# Fitting an antibody to a PRC-barrel protein

The target is a PRC-barrel domain-containing protein from Bacillota, possibly a single domain of it. Its binding site centres on a strand bearing acidic and hydrophobic residues, flanked by loops and a short helix.

Target sequence: MGCMTFCELRQKEVINICDGVRLGCICDLELEACSGQIISIIVPGPSRWWGLLRGAEEIVIPFCKICKIGTDVILVELPPINC

Starting antibody Fv: VH: QVQLVQSGPEVKKPGASVKVSCKASGYTFTSAYISWVRQAPGQGLEWLGWINYNSGETNYAQKFQGRVTMTTDTSTSTASMELRSLRSDDTAVYYCARQPRLYVTPSGRRIVDGDAPWGQGTLVTVSS VL: DIQMTQSPVSLSASVGDRVTITCRASQSVGIKLNWYQQKPGRAPKLLIYYASLLLTGGPSRFSGRGSETEFSLTISSLQPEDFATYYCQQNFDLPWTFGQGTKLEIK

In silico complex, binder last:
């Protein structure tokens, strides 16, 4: 049993375990309106210039693809994003 | 479906400013990023910059730095682009466009949202 | 700035033909290369995202391929509604830049 705020969740970096690519931090969520259930997380994708330059993307990742929500990272299992 | 409706055509003199608006029809902006692109008569496409609807963060093409300002007004679901110190070569149709989203399916496939709308365009004519 | 060069600049073809339009980047853009279709008097329409991903509901006769600096858009069997101007665009590095366009005309 664990609760966290969206602010706490947003501070964690999303990493694809399949290729080690950092996808940024959660910038938005998709929820089912009737149930309030989280369906997806939305991430900006890989940054350039060591985090100083973000692409203008939104990548929508199903919540079921989250393998682990750790203290500092969120691990997702996806096919490689940049290939 | 979201539709982007732009303000009407403008005729300006050199040195003036123009503000083009872009309103989301149906509900508020769904994508965080709104891009502005222009097309001179009979010419190709030129990107001016983008604005992130949620954060207000902007990135302008260097060519337009100092002359362009992009803003959003969430209460009216409107993005705006102002171009200052107009010149005759700024004559163009100006478009707003929502950036597409990349969806990952539960099976891991990548899908691109088929609804990545552009506004209808706003003709801005700069003549002396 | 990353320069995007399209070939050919214009092309005449008949309904049913297979056509290929190419786009070359002055430096690598990975797969961040998009294709747009624009008909006269209309706004551009996104066809292909990230080199090869057809928008959902888009016509399957359109396909894209390539990576790094060399990309192509192929129309397998031209239809009357495909006569338009096509633009490639990179969104890898700022400023985002478009190719000069390829006008596809009926023969």
């Amino acid at each position: 049993m664990g609760c966290m705020t969206f602010c706490e969740l947003r501070q964690k970096e999303v990493i694809n375990i399949c290729d080690g690519v950092r996808l940024g931090c959660i910038c938005d969520l998709e929820l089912e309106a009737c149930s309030g259930q989280i369906i997806s997380i939305i991430v900006p994708g890989p940054s350039r210039w060591w985090g100083l330059l973000r692409g203008a993307e939104e990548i929508v990742i199903p919540f079921c693809k989250i393998c682990k929500i750790g203290t500092d990272v969120i691990l997702v299992e996806l096919p490689p994003i940049n290939c | 479906q979201v539709q982007l409706v732009q303000s009407g055509p403008e005729v300006k003199k050199p040195g003036a400013s123009v503000k083009v608006s872009c309103k989301a029809s149906g509900y508020t902006f769904t994508s965080a990023y709104i891009s502005w692109v222009r097309q001179a008569p009979g010419q190709g496409l030129e990107w001016l910059g983008w604005i992130n609807y949620n954060s207000g963060e902007t990135n302008y093409a260097q060519k337009f730095q100092g002359r362009v300002t992009m803003t959003t007004d969430t209460s009216t679901s409107t993005a705006s682009m102002e171009l200052r110190s107009l010149r005759s070569d700024d004559t163009a149709v100006y478009y707003c466009a929502r950036q597409p989203r990349l969806y990952v399916t539960p099976s891991g496939r990548r899908i691109v949202d088929g609804d990545a709308p552009w506004g209808q365009g706003t003709l801005v004519t700069v003549s002396s | 700035d990353i320069q995007m060069t399209q070939s050919p600049v214009s092309l005449s073809a008949s309904v049913g033909d297979r056509v290929t339009i190419t786009c070359r980047a002055s430096q690598s853009v990975g797969i961040k290369l998009n294709w747009y279709q624009q008909k006269p008097g209309r706004a551009p329409k996104l066809l292909i995202y990230y080199a090869s991903l057809l928008l959902t509901g888009g016509p399957s006769r359109f396909s894209g391929r390539g990576s790094e600096t060399e990309f192509s858009l192929t129309i397998s069997s031209l239809q009357p509604e495909d006569f338009a101007t096509y633009y490639c665009q990179q969104n890898f590095d700022l400023p985002w830049t478009f190719g000069q366009g390829t006008k596809l005309e009926i023969k």

All structures and binding effects here are computed from modelled interfaces, not measured. Numbering is sequential along each chain rather than by an antibody scheme. Antibody residues are labelled heavy or light, and unlabelled residues are the target's.

Initially, heavy L102 and heavy V104 in CDR-H3 pair backbone to backbone with the strand at E58 and V60. Heavy R101 forms salt bridges with E30 and E58, and light K32 with E57. Each mutant is built from and compared with the best design so far, and its mutations are dropped unless stated otherwise.

## CDR-H3 along the strand

Heavy A32->S changes a residue that packs against E58 and hydrogen-bonds to it, heavy Y103->E replaces a ring resting on V60, and light V29->I alters a position without steady contact. This mutant is predicted to lower affinity. The serine adds a bond to E58, but the glutamate only grazes V60, the antibody shifts, and heavy V104 loses its backbone pairing. A charge probably covers the hydrophobic V60 poorly.

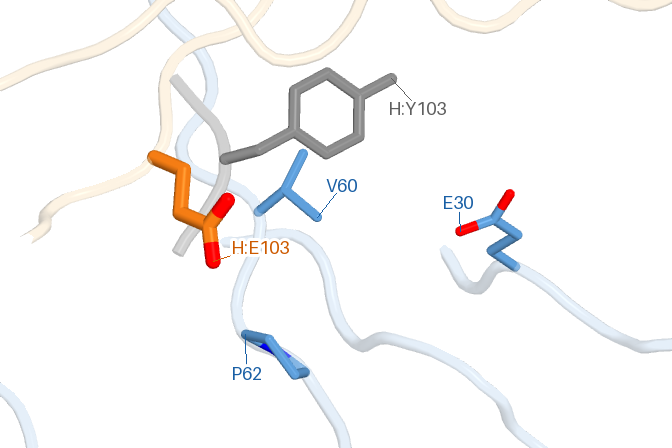
Heavy Y103->E near target E30, V60 and P62, with the old side chain gray, the new orange and the target blue. These views use one predicted model apiece and draw its polar contacts as dashes; the text counts only contacts that most of the models share.

Heavy L102->G alters a strand-pairing residue touching I59, heavy Y103->F the ring on V60, and heavy R110->K a hydrogen-bond partner of the I81 backbone. The result is a far weaker predicted hit. No reliable binding geometry emerges, perhaps because glycine makes the pairing segment too flexible.

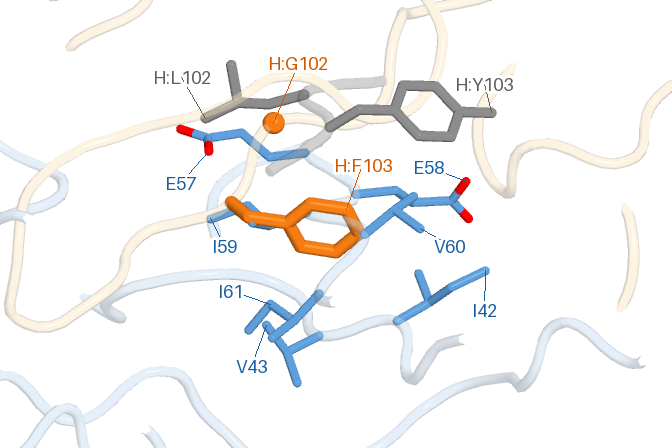
Heavy L102->G and heavy Y103->F, overlaid on the earlier pose beside target E58, I59 and V60.

Heavy R110->Y replaces the same I81 partner, while heavy G114->P and light N91->D change residues lacking steady contacts. Carrying these, the antibody is greatly improved in predicted binding, and all three are kept. The tyrosine hydrogen-bonds to the P79 backbone and lies against P79 and I81. Light I31 and light Y50 also reach I81, although light D93 loses its salt bridge to R48. The ring plausibly suits this nonpolar patch, and proline may stiffen CDR-H3, but their contributions cannot be separated.

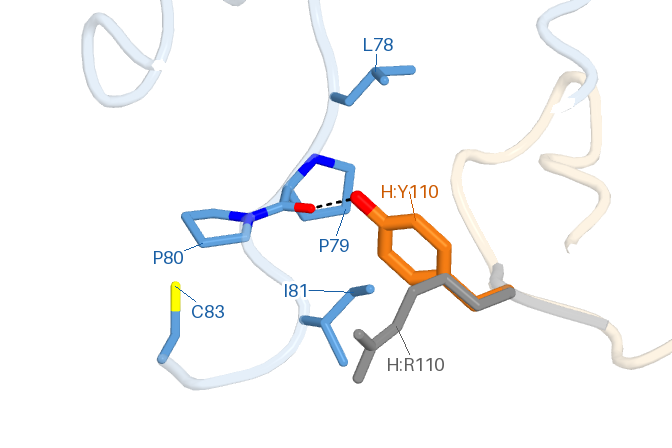
Heavy R110->Y beside target P79 and I81.

Heavy V104->I enlarges a strand-pairing residue against P62 and L78, heavy Y110->V removes the ring on P79 and I81, and light F92->H changes a partner of R48. Put simply, the antibody is expected to stick far less tightly. Its placement becomes uncertain; crowding at the strand or lost ring packing could be responsible.

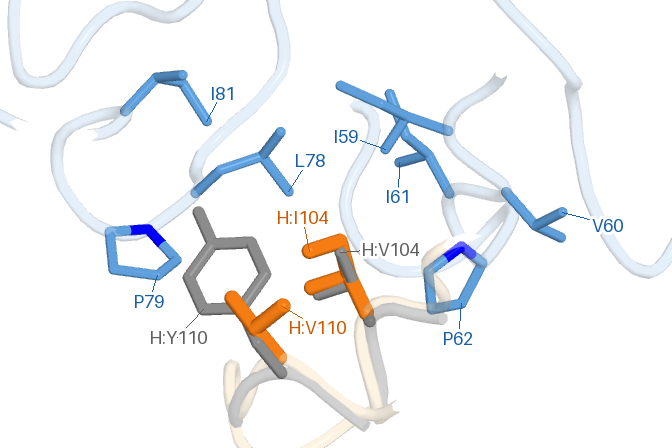
Heavy V104->I and heavy Y110->V near target P62, L78 and P79.

## Around E58 and the flanking loops

Heavy S31->I replaces a residue touching D28, while heavy A32->S and heavy Q99->H replace ones that now only brush E58 and A56, respectively. With these, the antibody likely ranks above the best design so far in predicted binding, and all three carry forward. Heavy S32 hydrogen-bonds to E58 and heavy H99 to the A56 backbone, while heavy I31 makes no steady contact. The two bonds may explain the gain.

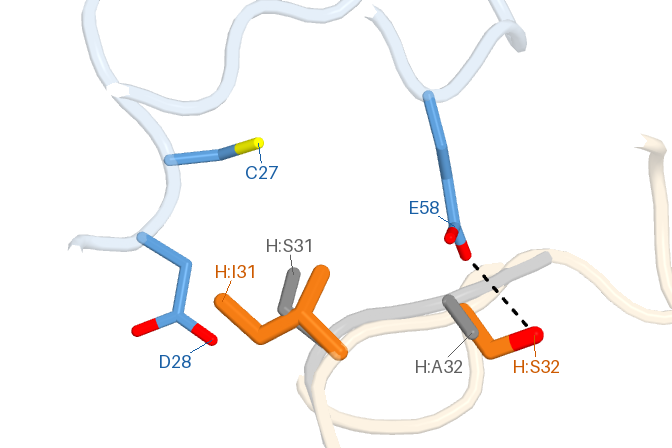
Heavy S31->I and heavy A32->S near target D28 and E58.

Light S52->P changes a hydrogen-bond partner of N82, light L53->M a residue against I81, and light D93->E one that bonds to and touches W49. In their presence, modelled binding appears greatly diminished. All three positions lose contact and the antibody shifts, suggesting that these outer contacts help orient it.

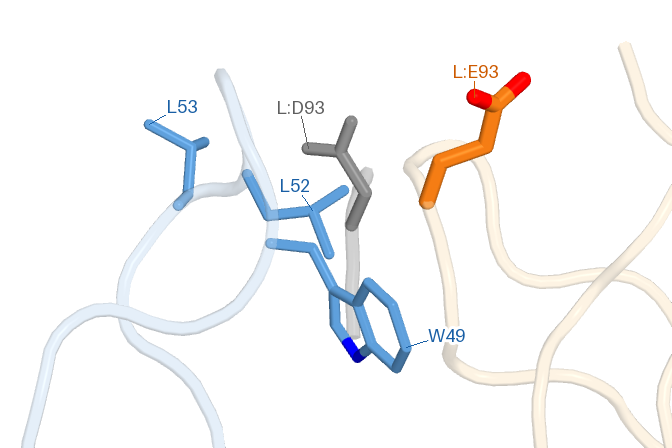
Light D93->E near target W49, L52 and L53.

Heavy I31->S and light L55->V alter residues without steady contacts, and heavy S107->D one that skims K65. This mutant is predicted to preserve affinity and is not adopted. The serine only grazes E58, and the aspartate forms no salt bridge with K65. Light I31 leaves N82, so that contact may be dispensable.

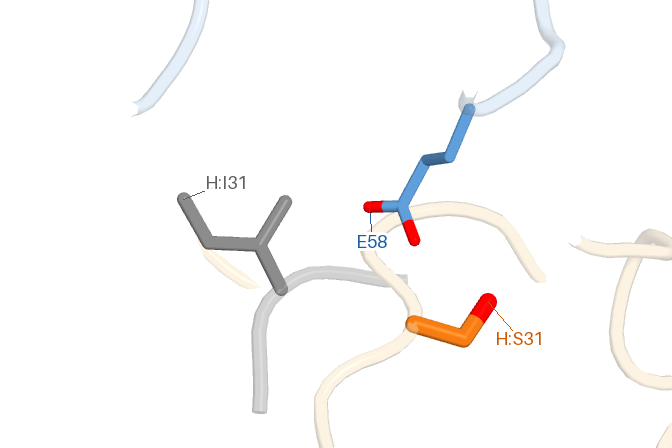
Heavy I31->S near target E58, with the old antibody overlaid on the new pose.

Heavy S32->R replaces the serine bonded to E58, heavy Y33->A a ring bonded to the G55 backbone and covering A56 and E57, and heavy Y103->S the ring on V60. This gives a weaker predicted hit. All three replacements make only glancing contact, and the small ones probably cannot cover what the tyrosines did.

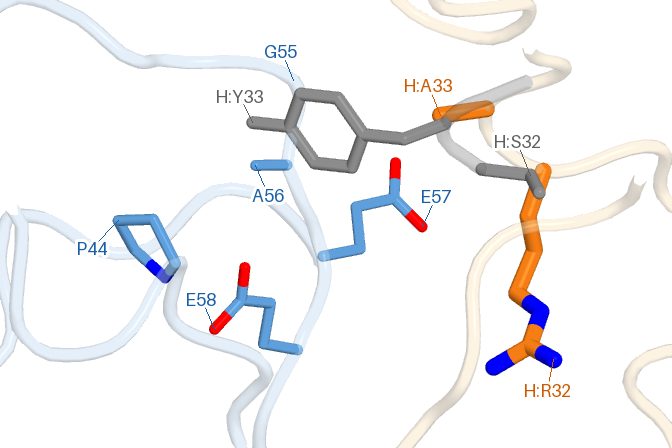
Heavy Y33->A and heavy S32->R beside target G55 through E58.

Heavy I31->K changes a residue with no steady partner, heavy S32->N the serine bonded to E58, and heavy T105->W a residue skimming P62 and K65. Carrying these, the antibody is severely impaired in predicted binding. It has no dependable placement, so crowding by tryptophan is only a guess.

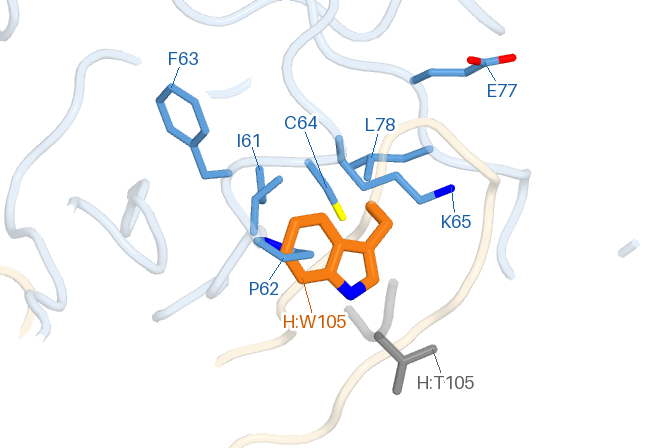
Heavy T105->W, overlaid on the earlier pose near target P62 and K65.

## The I81 patch and the acidic pair

Heavy P106->Q alters a contact with C64 and K65. Heavy Y110->F and light Y50->F strip the hydroxyls from tyrosines bonded to the P79 backbone and E57, respectively. In short, the antibody is predicted to stick much less tightly. Glutamine retains the helix contacts and both rings still touch I81, but their hydrogen bonds vanish and light D91 sits near E57. Packing apparently cannot offset lost bonds and charge repulsion.

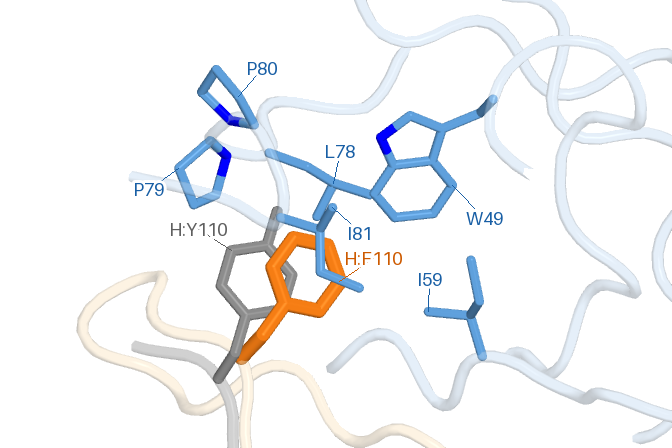
Heavy Y110->F among target W49, P79, P80 and I81.

Heavy S32->L replaces a hydrogen-bond partner of E58, heavy Y33->E the ring along G55 to E57, and heavy R101->T an arginine touching V60 and salt-bridged to E58. With these, predicted binding ranks far below the best design so far. No trustworthy geometry results, plausibly because removing a positive charge and adding a negative one ill suits E57 and E58.

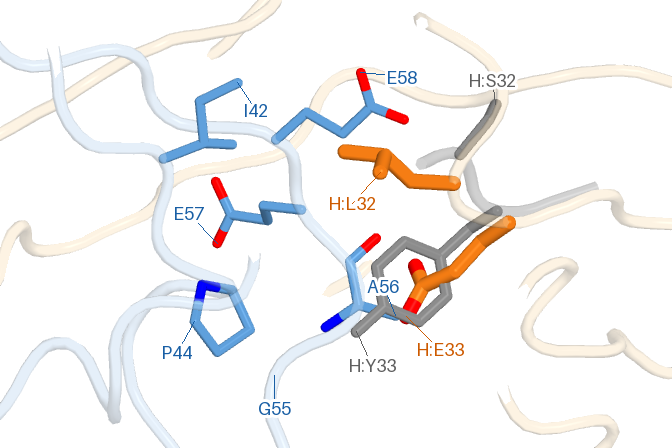
Heavy Y33->E and heavy S32->L, overlaid on the earlier pose beside target G55 through E58.

Heavy T30->V changes a residue grazing D28, light L53->Y one against I81, and light L94->V one against target L53. In their presence, computed binding appears sharply diminished. The tyrosine bonds to the I81 backbone, but light V94 loses contact and light D91 approaches E57. Repulsion may contribute, though the contacts hardly explain so large a drop.

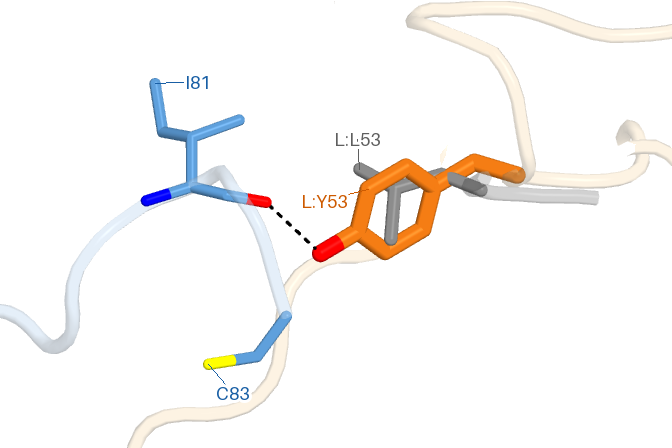
Light L53->Y beside target I81 and C83.

Heavy I31->R alters a position without steady contact, heavy L102->K a strand-pairing residue, and light Y49->P a framework residue brushing E57. This mutant is predicted to lower affinity greatly. Arginine forms a salt bridge with E58 and lysine with E57, yet the antibody shifts, heavy Y33 loses its G55 bond, and light D91 nears E57. Proline may distort the framework supporting the loops.

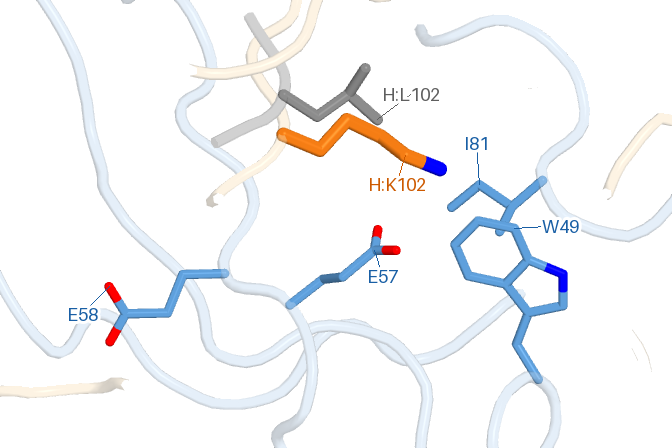
Heavy L102->K near target W49, E57 and E58.

## Aromatic contacts around the site

Heavy S32->H changes the serine bonded to E58, heavy W50->Y a ring on A56, and light L53->I a contact with I81. The mutant is a weaker predicted hit. Histidine and tyrosine bond to the E57 and R54 backbones, respectively, while light I53 and light L94 lose contact. The new bonds seem not to repay what is lost.

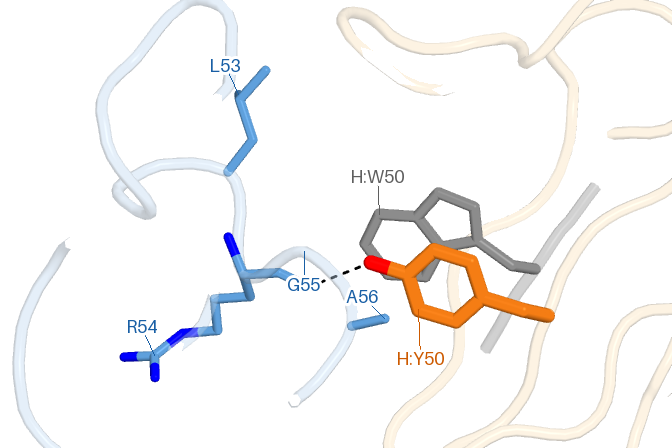
Heavy W50->Y beside target R54, G55 and A56.

Light I31->L alters a residue against I81 and N82, light A51->F one without steady contact, and light F92->E the ring on R48. Carrying these, the antibody is heavily impaired in predicted binding. Its position is unresolved, so any pairing of glutamate with R48 is speculative; added bulk or lost packing may be the cause.

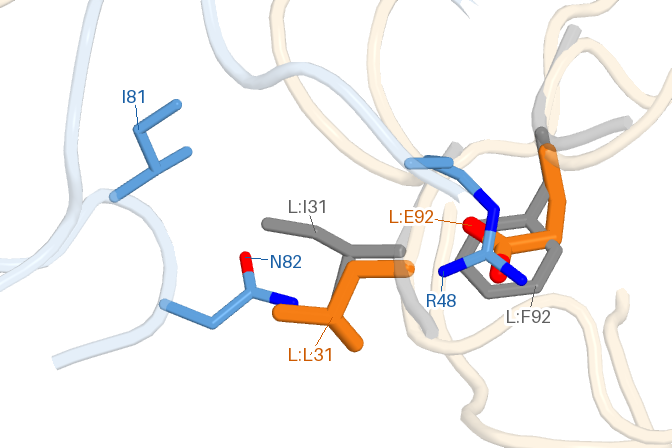
Light F92->E and light I31->L, overlaid on the earlier pose near target R48, I81 and N82.

Heavy I31->V changes a residue lacking a steady partner, heavy Y103->W enlarges the ring on V60, and light L94->V shortens a side chain touching target L53. Put simply, the antibody is expected to stick less tightly. Tryptophan touches both V60 and E30, and light V94 retains its contact, leaving no clear explanation.

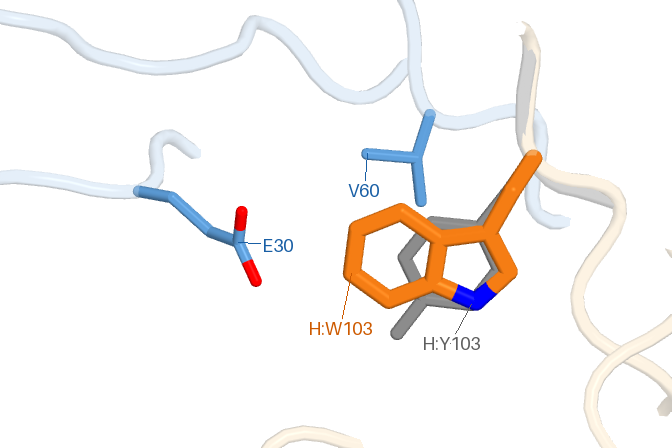
Heavy Y103->W beside target E30 and V60.

Heavy E57->D shortens a residue grazing R54, heavy Y110->W enlarges the ring on P79 and I81, and light F92->L changes a partner of R48. In their presence, modelled binding appears diminished. Aspartate gains a salt bridge to R54 and tryptophan keeps the P79 bond, but light L92 lacks the backbone bond to R48. That loss, or tryptophan's bulk, may outweigh the gain.

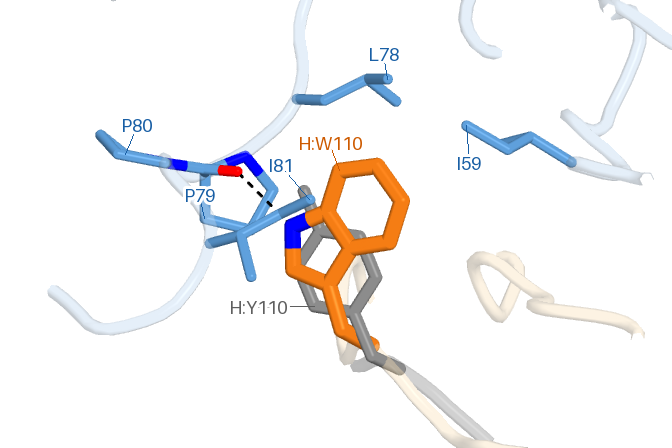
Heavy Y110->W among target I59, L78, P79 and I81.

## The whole interface

The best design overall combines heavy S31->I, heavy A32->S, heavy Q99->H, heavy R110->Y, heavy G114->P and light N91->D. Its interface is confidently modelled, and its predicted binding is far better than at the start.

Final sequence: VH: QVQLVQSGPEVKKPGASVKVSCKASGYTFTISYISWVRQAPGQGLEWLGWINYNSGETNYAQKFQGRVTMTTDTSTSTASMELRSLRSDDTAVYYCARHPRLYVTPSGRYIVDPDAPWGQGTLVTVSS VL: DIQMTQSPVSLSASVGDRVTITCRASQSVGIKLNWYQQKPGRAPKLLIYYASLLLTGGPSRFSGRGSETEFSLTISSLQPEDFATYYCQQDFDLPWTFGQGTKLEIK

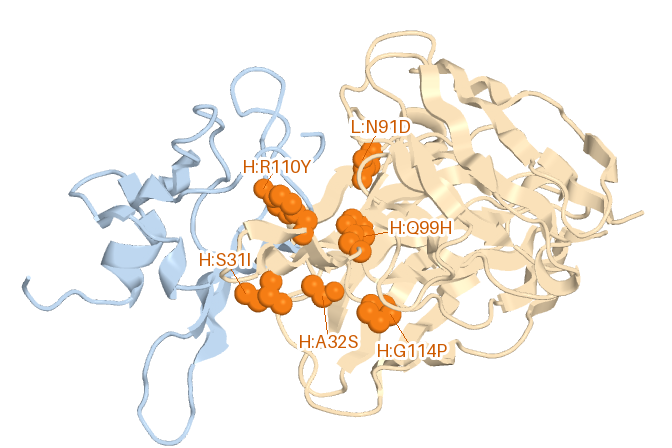
The final complex, with the target pale blue, the antibody pale orange and the changed side chains as orange spheres.

The predictions favor backbone pairing to the strand through heavy L102 and heavy V104, with heavy Y103 covering V60. At P79 and I81 they favor a ring that also donates a hydrogen bond, heavy Y110. The acidic E57 and E58 suit positive partners (light K32, heavy R101) and hydroxyls (light Y50, heavy S32), while heavy Y33 and heavy H99 bond to the neighbouring backbone. Hydrophobic light L53, light F92 and light L94 meet the flanking loops.

Because every mutant combines changes, these preferences remain inferences. The predictions argue against shrinking the contact tyrosines, pushing acids toward E57, placing proline in or beside CDR-L2, and trading the existing fit for extra salt bridges.